Designing a nanobody against a thioredoxin H-like protein from Encephalitozoon cuniculi

Target sequence: MPIIVRSCNGMSMDEIKAKVKEAGRPVLLKFSSERCAPCEDLKEKLAQYETDLQVNIFDLCRTRTASYVELWDKFYITAFPTIVLVDEDMNEMQSSEDSAGQAGPYRMSGSNIKKFDELIKRHKHLFE

Starting nanobody, numbered sequentially along the chain: EVQLVESGGGLVQAGGSLRLSCVASGITVSESYLAWYRQPPGNERDWVATIARRTILYADSVKGRFTVSRDNAKNTLYLQMNSLEPEDTATYYCWDELRGIWGQGTLVTVSS

Predicted starting complex, target first:
């Protein structure tokens, strides 16, 4: 089934936090920007990506009127696109006993869909 | 109370370089989220770059050519523009991301 990428355009920080919390499980934050060729490439590839896992992606796209600068600082975002795996409180996932032997990576940059597939499969227990 | 004043714009030949300044008052540059925007003639303002406290991000069109930096002692934000192209012609604005405050702008014209 296709994954669903949810736009956060028009949402306040509090609304974004609430939506992530509602998932009740880890989610992916996708940091992107308009007028960004690799962002568009990844967006097109994600639209064709299919899985039986429950993958929730929140798209935080920089536009003229939307900015996520506080989250860029929090997650040390240095390039677009970047995808970060976070818990329901929006903290980047870290190694734990539940993920023993399958530690990181917990993020990717760029538009390589094979890296995205690896990220999901490495942490597939979190998306079941 | 908060003011952002840009300077350093002018006429430059393609391939040239120019450094813009944004002097801030009423805020501390090192603790602020500041951005550069540009408005080409007859168009909307486009994002150029944002400097946060720990990270700097650039629009794809300027990455590798433009560099943002700060001078905390002078409370000033800089935009170093290299390898300028005619499409970089615009009025450049300093912007406070959280307070929503614009500077007056400084015009950059790049001749072919």
């Amino acid at each position: 089934m296709p994954i669903i990428v949810r736009s956060c355009n028009g949402m306040s920080m509090d609304e974004i936090k609430a939506k992530v919390k509602e998932a009740g499980r880890p989610v992916l934050l996708k940091f992107s920007s308009e007028r960004c060729a690799p962002c568009e490439d990844l967006k097109e590839k994600l639209a064709q990506y299919e899985t039986d896992l429950q993958v929730n992606i929140f798209d935080l796209c920089r536009t003229r009127t939307a900015s996520y600068v506080e989250l860029w600082d929090k997650f040390y975002i240095t390039a677009f696109p970047t995808i970060v795996l976070v818990d329901e409180d929006m903290n980047e996932m870290q190694s734990s006993e539940d993920s023993a032997g399958q530690a990181g990576p917990y993020r990717m940059s760029g538009s390589n869909i094979k890296k995205f597939d690896e990220l999901i499969k490495r942490h597939k227990h979190l998306f079941e | 109370e908060v003011q952002l004043v840009e300077s350093g714009g002018g006429l430059v030949q393609a391939g040239g370089s120019l450094r813009l300044s944004c002097v801030a008052s009423g805020i501390t540059v090192s603790e602020s989220y500041l951005a550069w925007y540009r408005q080409p003639p007859g168009n909307e303002r486009d994002w150029v770059a944002t400097i946060a406290r720990r990270t700097i991000l650039y629009a794809d069109s300027v990455k590798g050519r433009f560099t943002v930096s700060r001078d905390n002692a002078k409370n000033t934000l800089y935009l170093q523009m290299n390898s300028l192209e005619p499409e970089d012609t615009a009025t450049y604005y300093c912007w406070d991301e959280l307070r929503g405050i614009w500077g007056q702008g400084t015009l950059v014209t790049v001749s072919s």

All structures and binding effects described here are computed predictions, and none has been measured.

1. Would you expect Ala52→Gly/Leu57→Asn/Glu97→Phe/Gly100→Glu to help this binder engage the target? No, it is predicted to hinder engagement severely, and no reliable bound structure emerges. The swaps remove Leu57, a CDR2 side chain nestled against the target's Trp72 and Ile77 through Phe80, and Glu97, a CDR3 residue that forms a salt bridge with target Arg62 and a hydrogen bond with Ser67. Ala52 only grazed the target, and Gly100 had no lasting contact. Putting polar asparagine on a largely hydrophobic patch could be costly, but no single swap can be blamed. The starting design remains the incumbent.

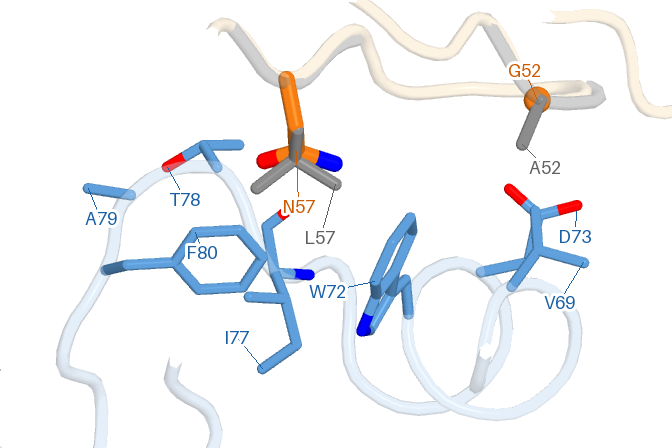
Leu57→Asn and Ala52→Gly are laid onto the earlier pose near target Trp72, Asp73 and Phe80, with old side chains gray, new ones orange and target residues blue. Here and below, any dashes link polar atoms that lie close in one sampled model; only those that persist from model to model count as bonds in the text.

2. After Leu57→Phe, does the binder attach to the target better than before? No, it is predicted to attach far less well, with no dependable placement. Phenylalanine is hydrophobic like leucine, but its ring is larger and rigid. The space between the target's Trp72 and Phe80 probably cannot accommodate it, and the swap is dropped.

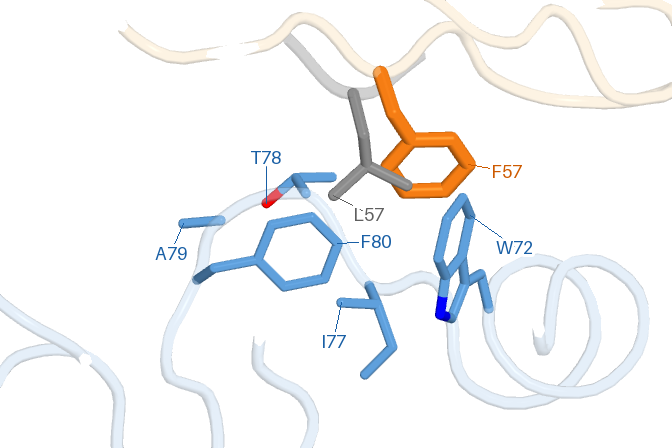
Leu57→Phe is shown with target Trp72 and Ile77 through Phe80.

3. Is predicted binding lost with Thr50→Asn? Yes, it declines sharply. This CDR2 position still touches the target's Trp72, and asparagine adds a hydrogen bond to target Arg62. However, the binder's Glu97 loses its salt bridge to that arginine while gaining contact with Val69, and its Thr55 lets go of target Trp72 and the Ile77 backbone. The new bond apparently does not repay the disturbance around it, so Thr50 stays.

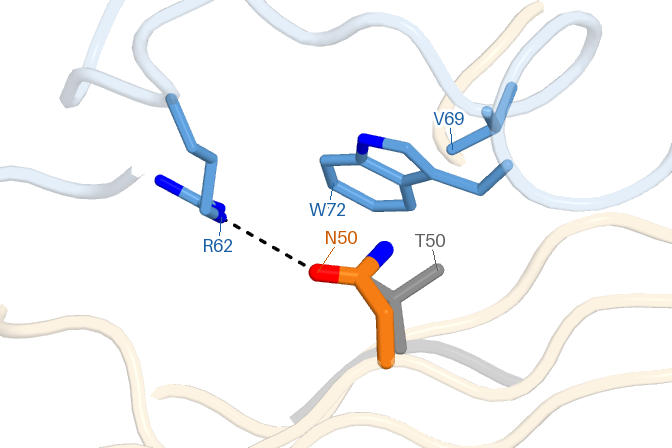
Thr50→Asn is shown with target Arg62, Val69 and Trp72.

4. What is the predicted binding outcome of Thr55→Ile? An improvement. In CDR2, threonine lay against the target's Trp72 and Tyr76 and hydrogen-bonded to the Ile77 backbone. Isoleucine gives up that bond, keeps both aromatic neighbors and reaches Thr78. The binder's Ala52 now meets target Asp73 and its Arg54 bonds to the Lys74 backbone, although Tyr33 loses its packing against Asp73 and Glu97 its salt bridge. A larger nonpolar surface seems to suit these aromatic rings better than a hydroxyl does. This variant becomes the incumbent.

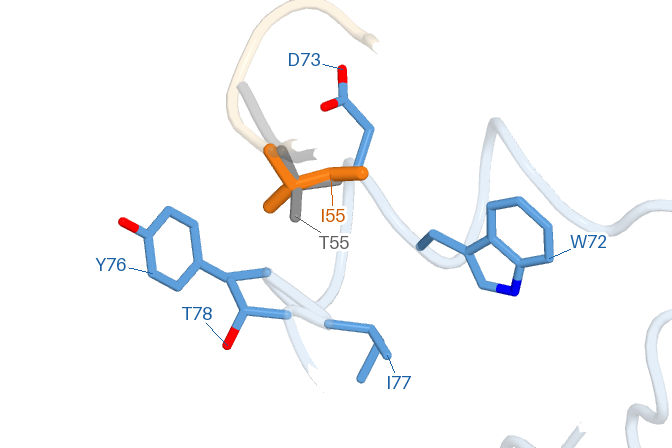
Thr55→Ile is shown with target Trp72, Tyr76, Ile77 and Thr78.

5. Would you expect Tyr33→Phe/Arg53→Lys/Arg54→His/Leu57→Ile to help the binder engage the target? Yes, by prediction it should help. In CDR1, Phe33 keeps tyrosine's hold on the target's helical Val69 and Glu70 and restores packing against Asp73. In CDR2, Lys53 retains a backbone hydrogen bond to Asp73, as does His54. The histidine stays against target Tyr76 and trades arginine's bonds to the target backbone for one to the Asp73 side chain. Ile57 covers leucine's patch and adds target Ile77. The credit cannot be divided, and all four swaps are carried forward.

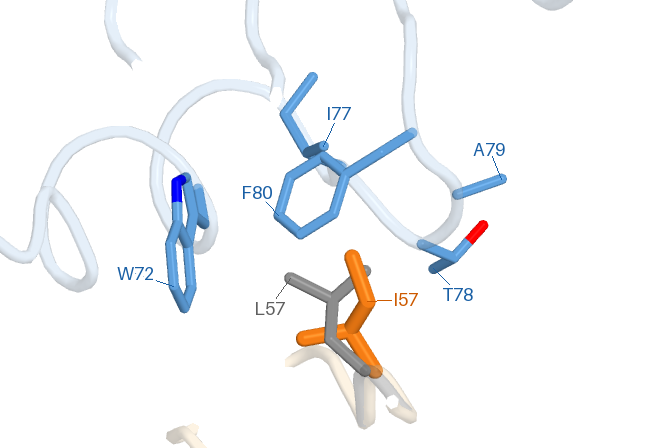
Leu57→Ile is shown with target Trp72 and Ile77 through Phe80.

6. Does the binder attach better after Phe33→Leu/Glu97→Thr? No, its predicted attachment is much poorer, and its position becomes uncertain. Phe33 covered the target's Val69, Glu70 and Asp73, while Glu97 touched Val69 and hydrogen-bonded to Ser67. Both replacements are smaller, so they may leave the area around Val69 poorly covered. The incumbent is unchanged.

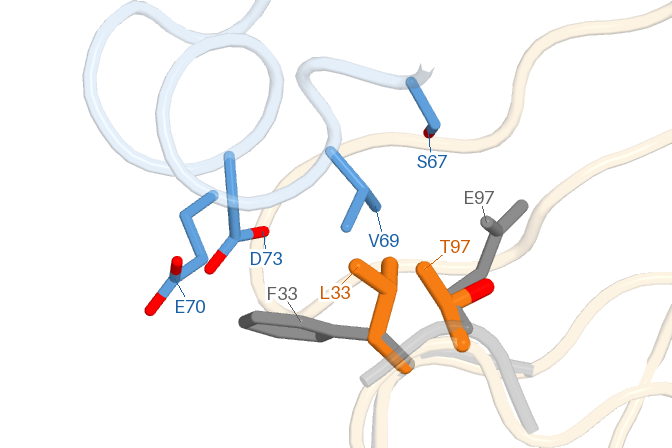
Phe33→Leu/Glu97→Thr is laid onto the earlier pose beside target Ser67, Val69, Glu70 and Asp73.

7. Does Phe33→Leu/Thr50→Ala cost the binder any predicted binding? Yes, a great deal. Leu33 still meets the target's Val69 and Glu70 but falls short of Asp73, while Ala50 keeps target Trp72 and adds Val69. Elsewhere in the binder, Trp47 gains contact with Trp72 and Ile55 with Asp73, but Leu98 leaves Glu70. Two smaller side chains may make a looser fit despite the new contacts. Neither is kept.

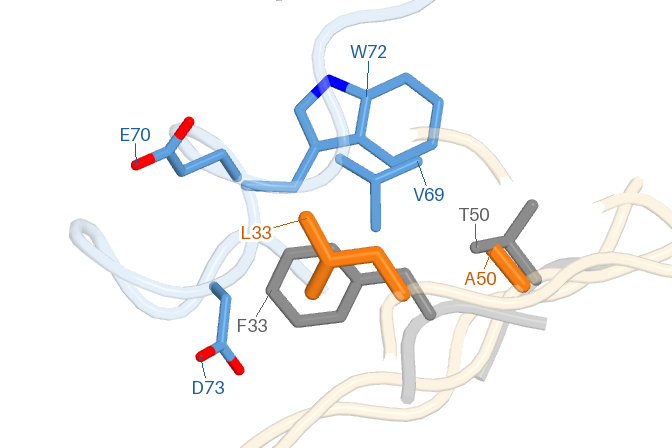
Phe33→Leu/Thr50→Ala is shown with target Val69, Glu70, Trp72 and Asp73.

8. What outcome is computed for binding with Ala52→Thr/Glu97→Tyr? An improvement. Alanine merely rested against the target's Asp73, whereas threonine also hydrogen-bonds to it. Tyr97 replaces glutamate's hydrogen bond to target Ser67 with packing against that residue, and stays on Val69. The binder gives up the Lys53 backbone bond to Asp73, along with the contacts of Ile57 with Trp72 and Leu98 with Glu70. A hydroxyl beside a carboxylate and a ring beside a valine are both plausible gains, though neither is tested alone. The pair joins the incumbent.

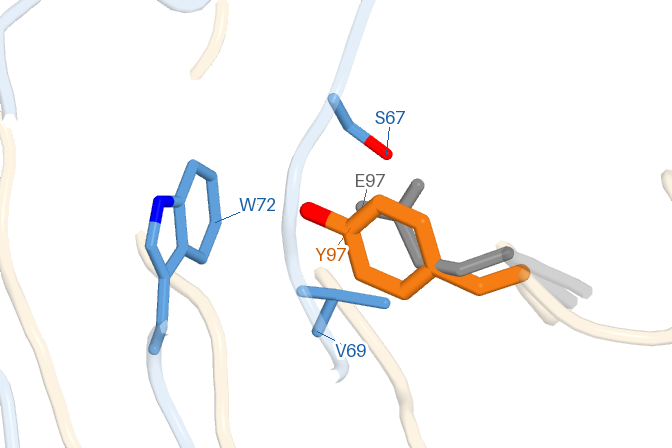
Glu97→Tyr is shown with target Ser67, Val69 and Trp72.

9. Would you expect Ile57→Leu to help engagement? No, predicted engagement seems unaffected. Leucine covers the same target loop, Ile77 through Phe80, and also reaches Trp72, to no evident benefit. The site appears to accept either of these equally sized aliphatic side chains. The incumbent keeps Ile57.

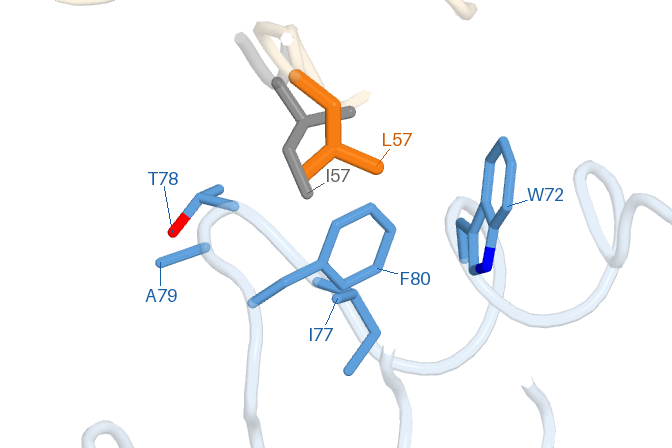
Ile57→Leu is shown with target Trp72 and Ile77 through Phe80.

10. After Phe33→Leu/Thr50→Arg, is the binder expected to attach better? No, far less well, and it cannot be placed with confidence. The step removes the ring from the target's helix and puts a long, charged side chain where compact threonine met target Trp72. Crowding or repulsion from the target's nearby Arg62 could contribute, but the two swaps cannot be separated. Both are discarded.

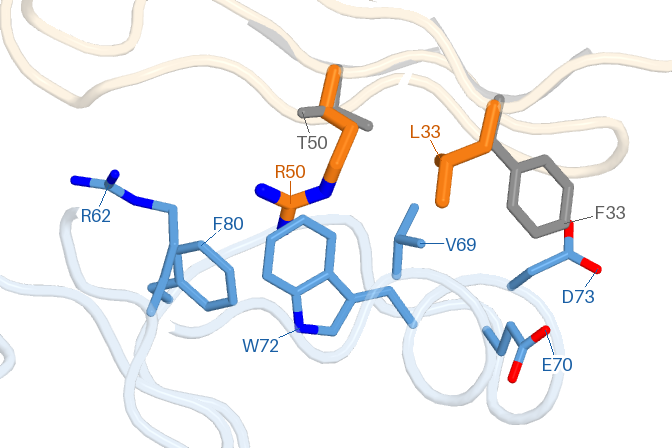
Phe33→Leu/Thr50→Arg is laid onto the earlier pose near target Arg62, Val69, Trp72 and Asp73.

11. Is binding lost with Phe33→Lys/Thr52→Arg? Yes, predicted binding falls steeply, leaving no trustworthy model of the complex. Positive charges might seem suited to the target's Glu70 and Asp73. Yet they replace a ring that also covered target Val69 and a short side chain already hydrogen-bonded to Asp73. Close fit may matter more here than opposite charge. The incumbent stands.

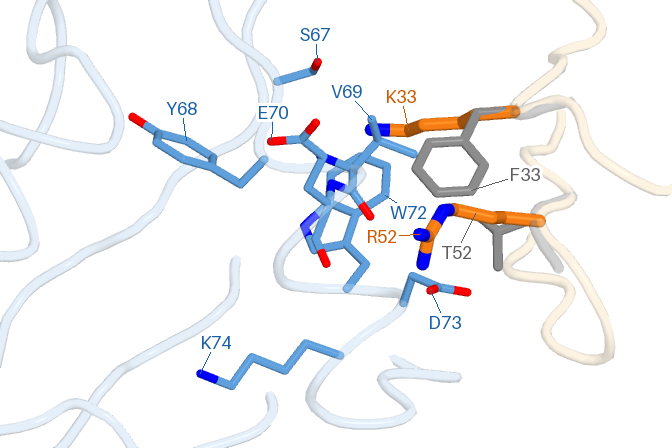
Phe33→Lys/Thr52→Arg is laid onto the earlier pose near target Val69, Glu70 and Asp73.

12. What is the predicted binding outcome of Phe33→Ile/Thr52→Tyr/Ile55→Leu/Tyr97→Gly? A large reduction, with no settled binding position. The step strips away both rings that lay against the target's Val69, puts a bulky one in place of the threonine at target Asp73, and reshapes the side chain beside Trp72 and Tyr76. Any of these could hurt, and none is retained.

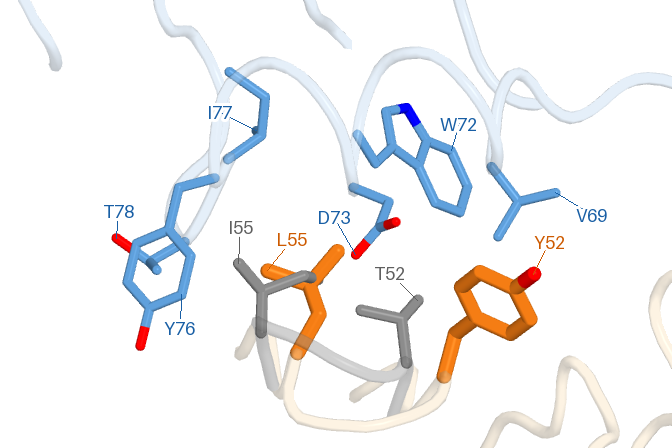
Ile55→Leu and Thr52→Tyr are shown with target Trp72, Asp73, Tyr76 and Thr78.

13. Would you expect Ile55→Leu on its own to help the binder engage the target? No, it is predicted to hinder engagement badly. Leucine keeps the target's Tyr76 and picks up Asp73, but loses Trp72 and Thr78. Isoleucine, like the original threonine, branches right next to the backbone, whereas leucine branches one carbon further out. That shape seems necessary for meeting Trp72 from this position. Ile55 stays, and this swap alone could account for much of the decline in step 12.

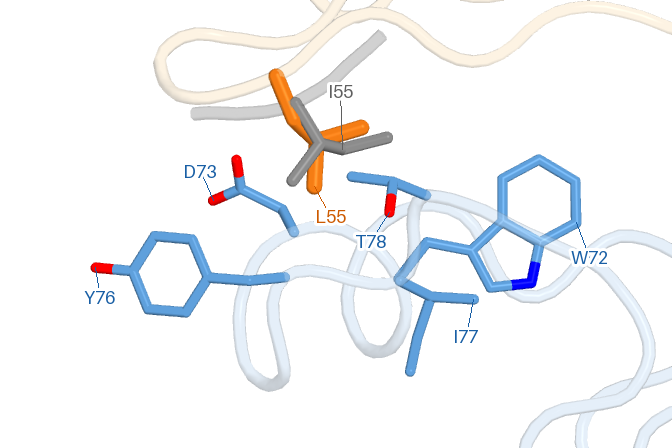
Ile55→Leu is shown with target Trp72, Asp73, Tyr76 and Thr78.

14. Does the binder attach better after Phe33→Tyr/Ile57→Leu? No, it is predicted to attach about as before. Tyr33 keeps the ring's contacts with the target's Val69, Glu70 and Asp73 and adds a hydrogen bond to Asp73, while Leu57 again reaches target Trp72. Since the leucine made little difference in step 9, the hydroxyl appears to be tolerated without adding much. The incumbent holds.

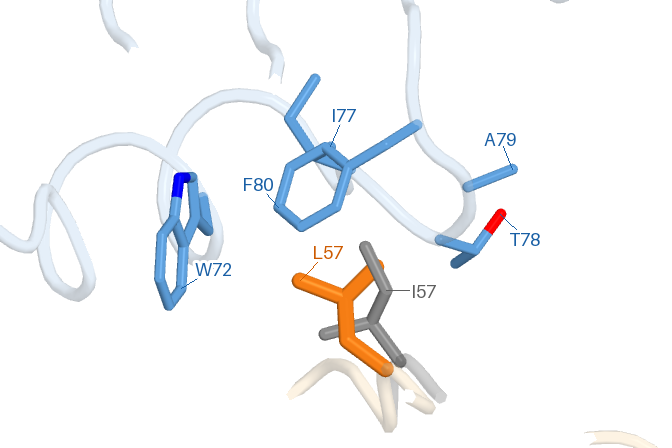
Ile57→Leu is shown beside target Trp72, Thr78, Ala79 and Phe80.

15. Is predicted binding lost with Thr52→Asn/Ile55→His? Yes, it drops heavily, and no clear docking arrangement remains. Asparagine could in principle bond to the target's Asp73, but its shape differs from threonine's. Histidine puts a flat, polar ring where isoleucine fitted against target Trp72, Tyr76 and Thr78. The latter change matches the shape sensitivity seen in step 13, though either swap may be responsible. Neither is carried forward.

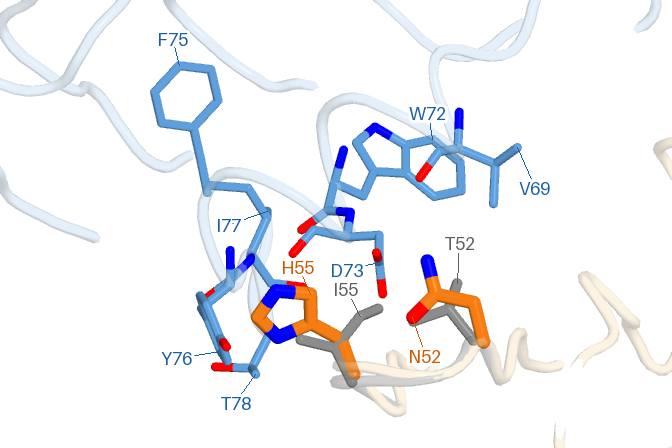
Thr52→Asn/Ile55→His is laid onto the earlier pose near target Trp72, Asp73, Tyr76 and Thr78.

16. What happens to computed binding with Phe33→Trp/Tyr97→Pro? A large reduction. Trp33 touches the same target residues as phenylalanine, Val69, Glu70 and Asp73, but Pro97 makes no lasting contact where tyrosine covered Ser67 and Val69. The binder also shifts on the target. Proline may distort CDR3, or the larger tryptophan may push the binder aside. The incumbent is kept.

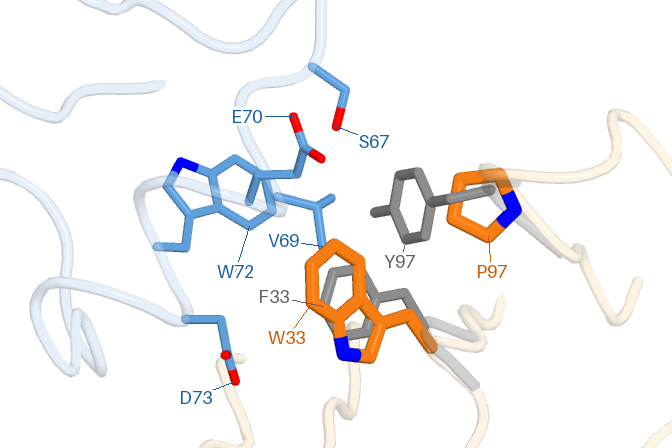
Phe33→Trp/Tyr97→Pro is shown with target Ser67, Val69, Glu70 and Asp73.

17. Would you expect Thr50→Ile to help engagement? No, it should hinder it greatly, according to the prediction. Isoleucine touches the target's Trp72 just as threonine did. The binder's Asp46 gains a salt bridge to target Arg62 and its Ile55 meets Asp73, while Ile57 loses Ala79. These modest changes do not explain so large a fall. With asparagine also faring poorly, the site may need threonine's particular combination of size and hydroxyl, and Thr50 remains.

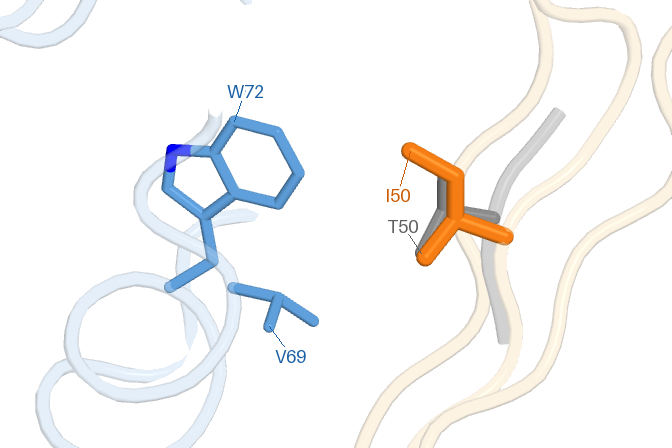
Thr50→Ile is shown with target Val69 and Trp72.

18. After His54→Phe/Ile55→Leu/Ile56→Tyr/Ile57→Val, is the binder predicted to attach better? No, much less well, and its placement is unresolved. Phenylalanine cannot make histidine's side-chain hydrogen bond to the target's Asp73, and valine offers less surface to the loop from Ile77 through Phe80. Ile56 had only brushed target Thr78. Because Leu55 is damaging by itself, the step says little about the other swaps. All are set aside.

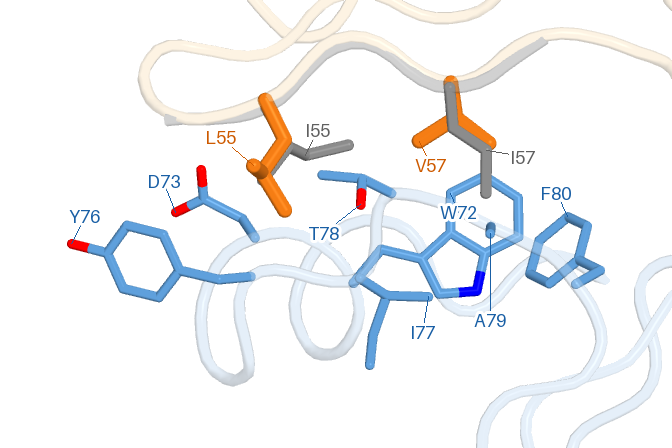
Ile57→Val and Ile55→Leu are laid onto the earlier pose near target Trp72, Tyr76, Thr78 and Phe80.

19. Is binding lost with Phe33→Leu/His54→Arg/Ile55→Lys/Tyr97→Phe? Yes, predicted binding declines drastically, with no convincing bound structure. Arg54 was compatible with earlier incumbents, and Phe97 preserves a ring for the target's Ser67 and Val69. The likelier causes are the loss of the Phe33 ring from the target's helix and a charged lysine in isoleucine's place beside Trp72 and Tyr76, though neither is isolated. The incumbent is retained.

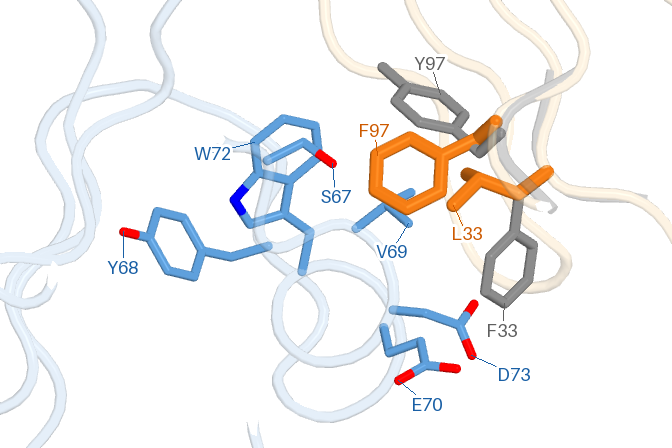
Tyr97→Phe and Phe33→Leu are laid onto the earlier pose near target Ser67, Val69, Glu70 and Asp73.

The best design overall comes from step 8 and carries Tyr33→Phe/Ala52→Thr/Arg53→Lys/Arg54→His/Thr55→Ile/Leu57→Ile/Glu97→Tyr. It is predicted to bind far better than the starting nanobody, and its interface is modelled with confidence.

Its sequence is: EVQLVESGGGLVQAGGSLRLSCVASGITVSESFLAWYRQPPGNERDWVATITKHIIIYADSVKGRFTVSRDNAKNTLYLQMNSLEPEDTATYYCWDYLRGIWGQGTLVTVSS

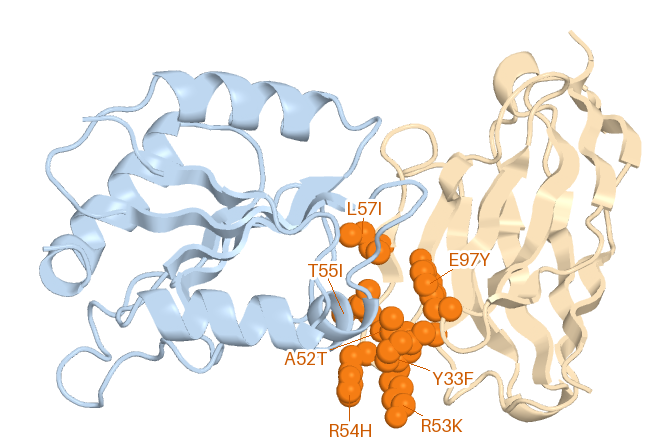
The whole final complex shows the target in pale blue and the binder in pale orange, with side chains that differ from the start as orange spheres.

The predictions favor a binder that fits closely against the target's helix from Val69 to Asp73 and the following loop from Tyr76 to Phe80. Along the helix, they favor phenylalanine or tyrosine at binder position 33, and Tyr97 over the target's Ser67 and Val69. Target Asp73 takes hydrogen bonds from the binder's Thr52 and His54. These last three binder residues arrived alongside other swaps, so their individual worth is uncertain.

Around target Trp72 and the loop, the predictions favor threonine at binder position 50, isoleucine at 55, and isoleucine or leucine at 57. The framework supplies contacts that were never varied: Trp47 lies against target Arg62 and Phe80, while Glu44 and Asp46 form salt bridges with target Arg64 and Arg35, respectively.

The clearest things to avoid are asparagine or isoleucine at 50, leucine at 55 and phenylalanine at 57, each strongly unfavorable by itself in the predictions. Every variant without an aromatic ring at 33 also fares poorly, as does every one with a bulky residue at 52, although always in combination with other swaps. On this target, side-chain shape appears to count for more than simply adding a hydrogen bond, a charge or hydrophobic bulk.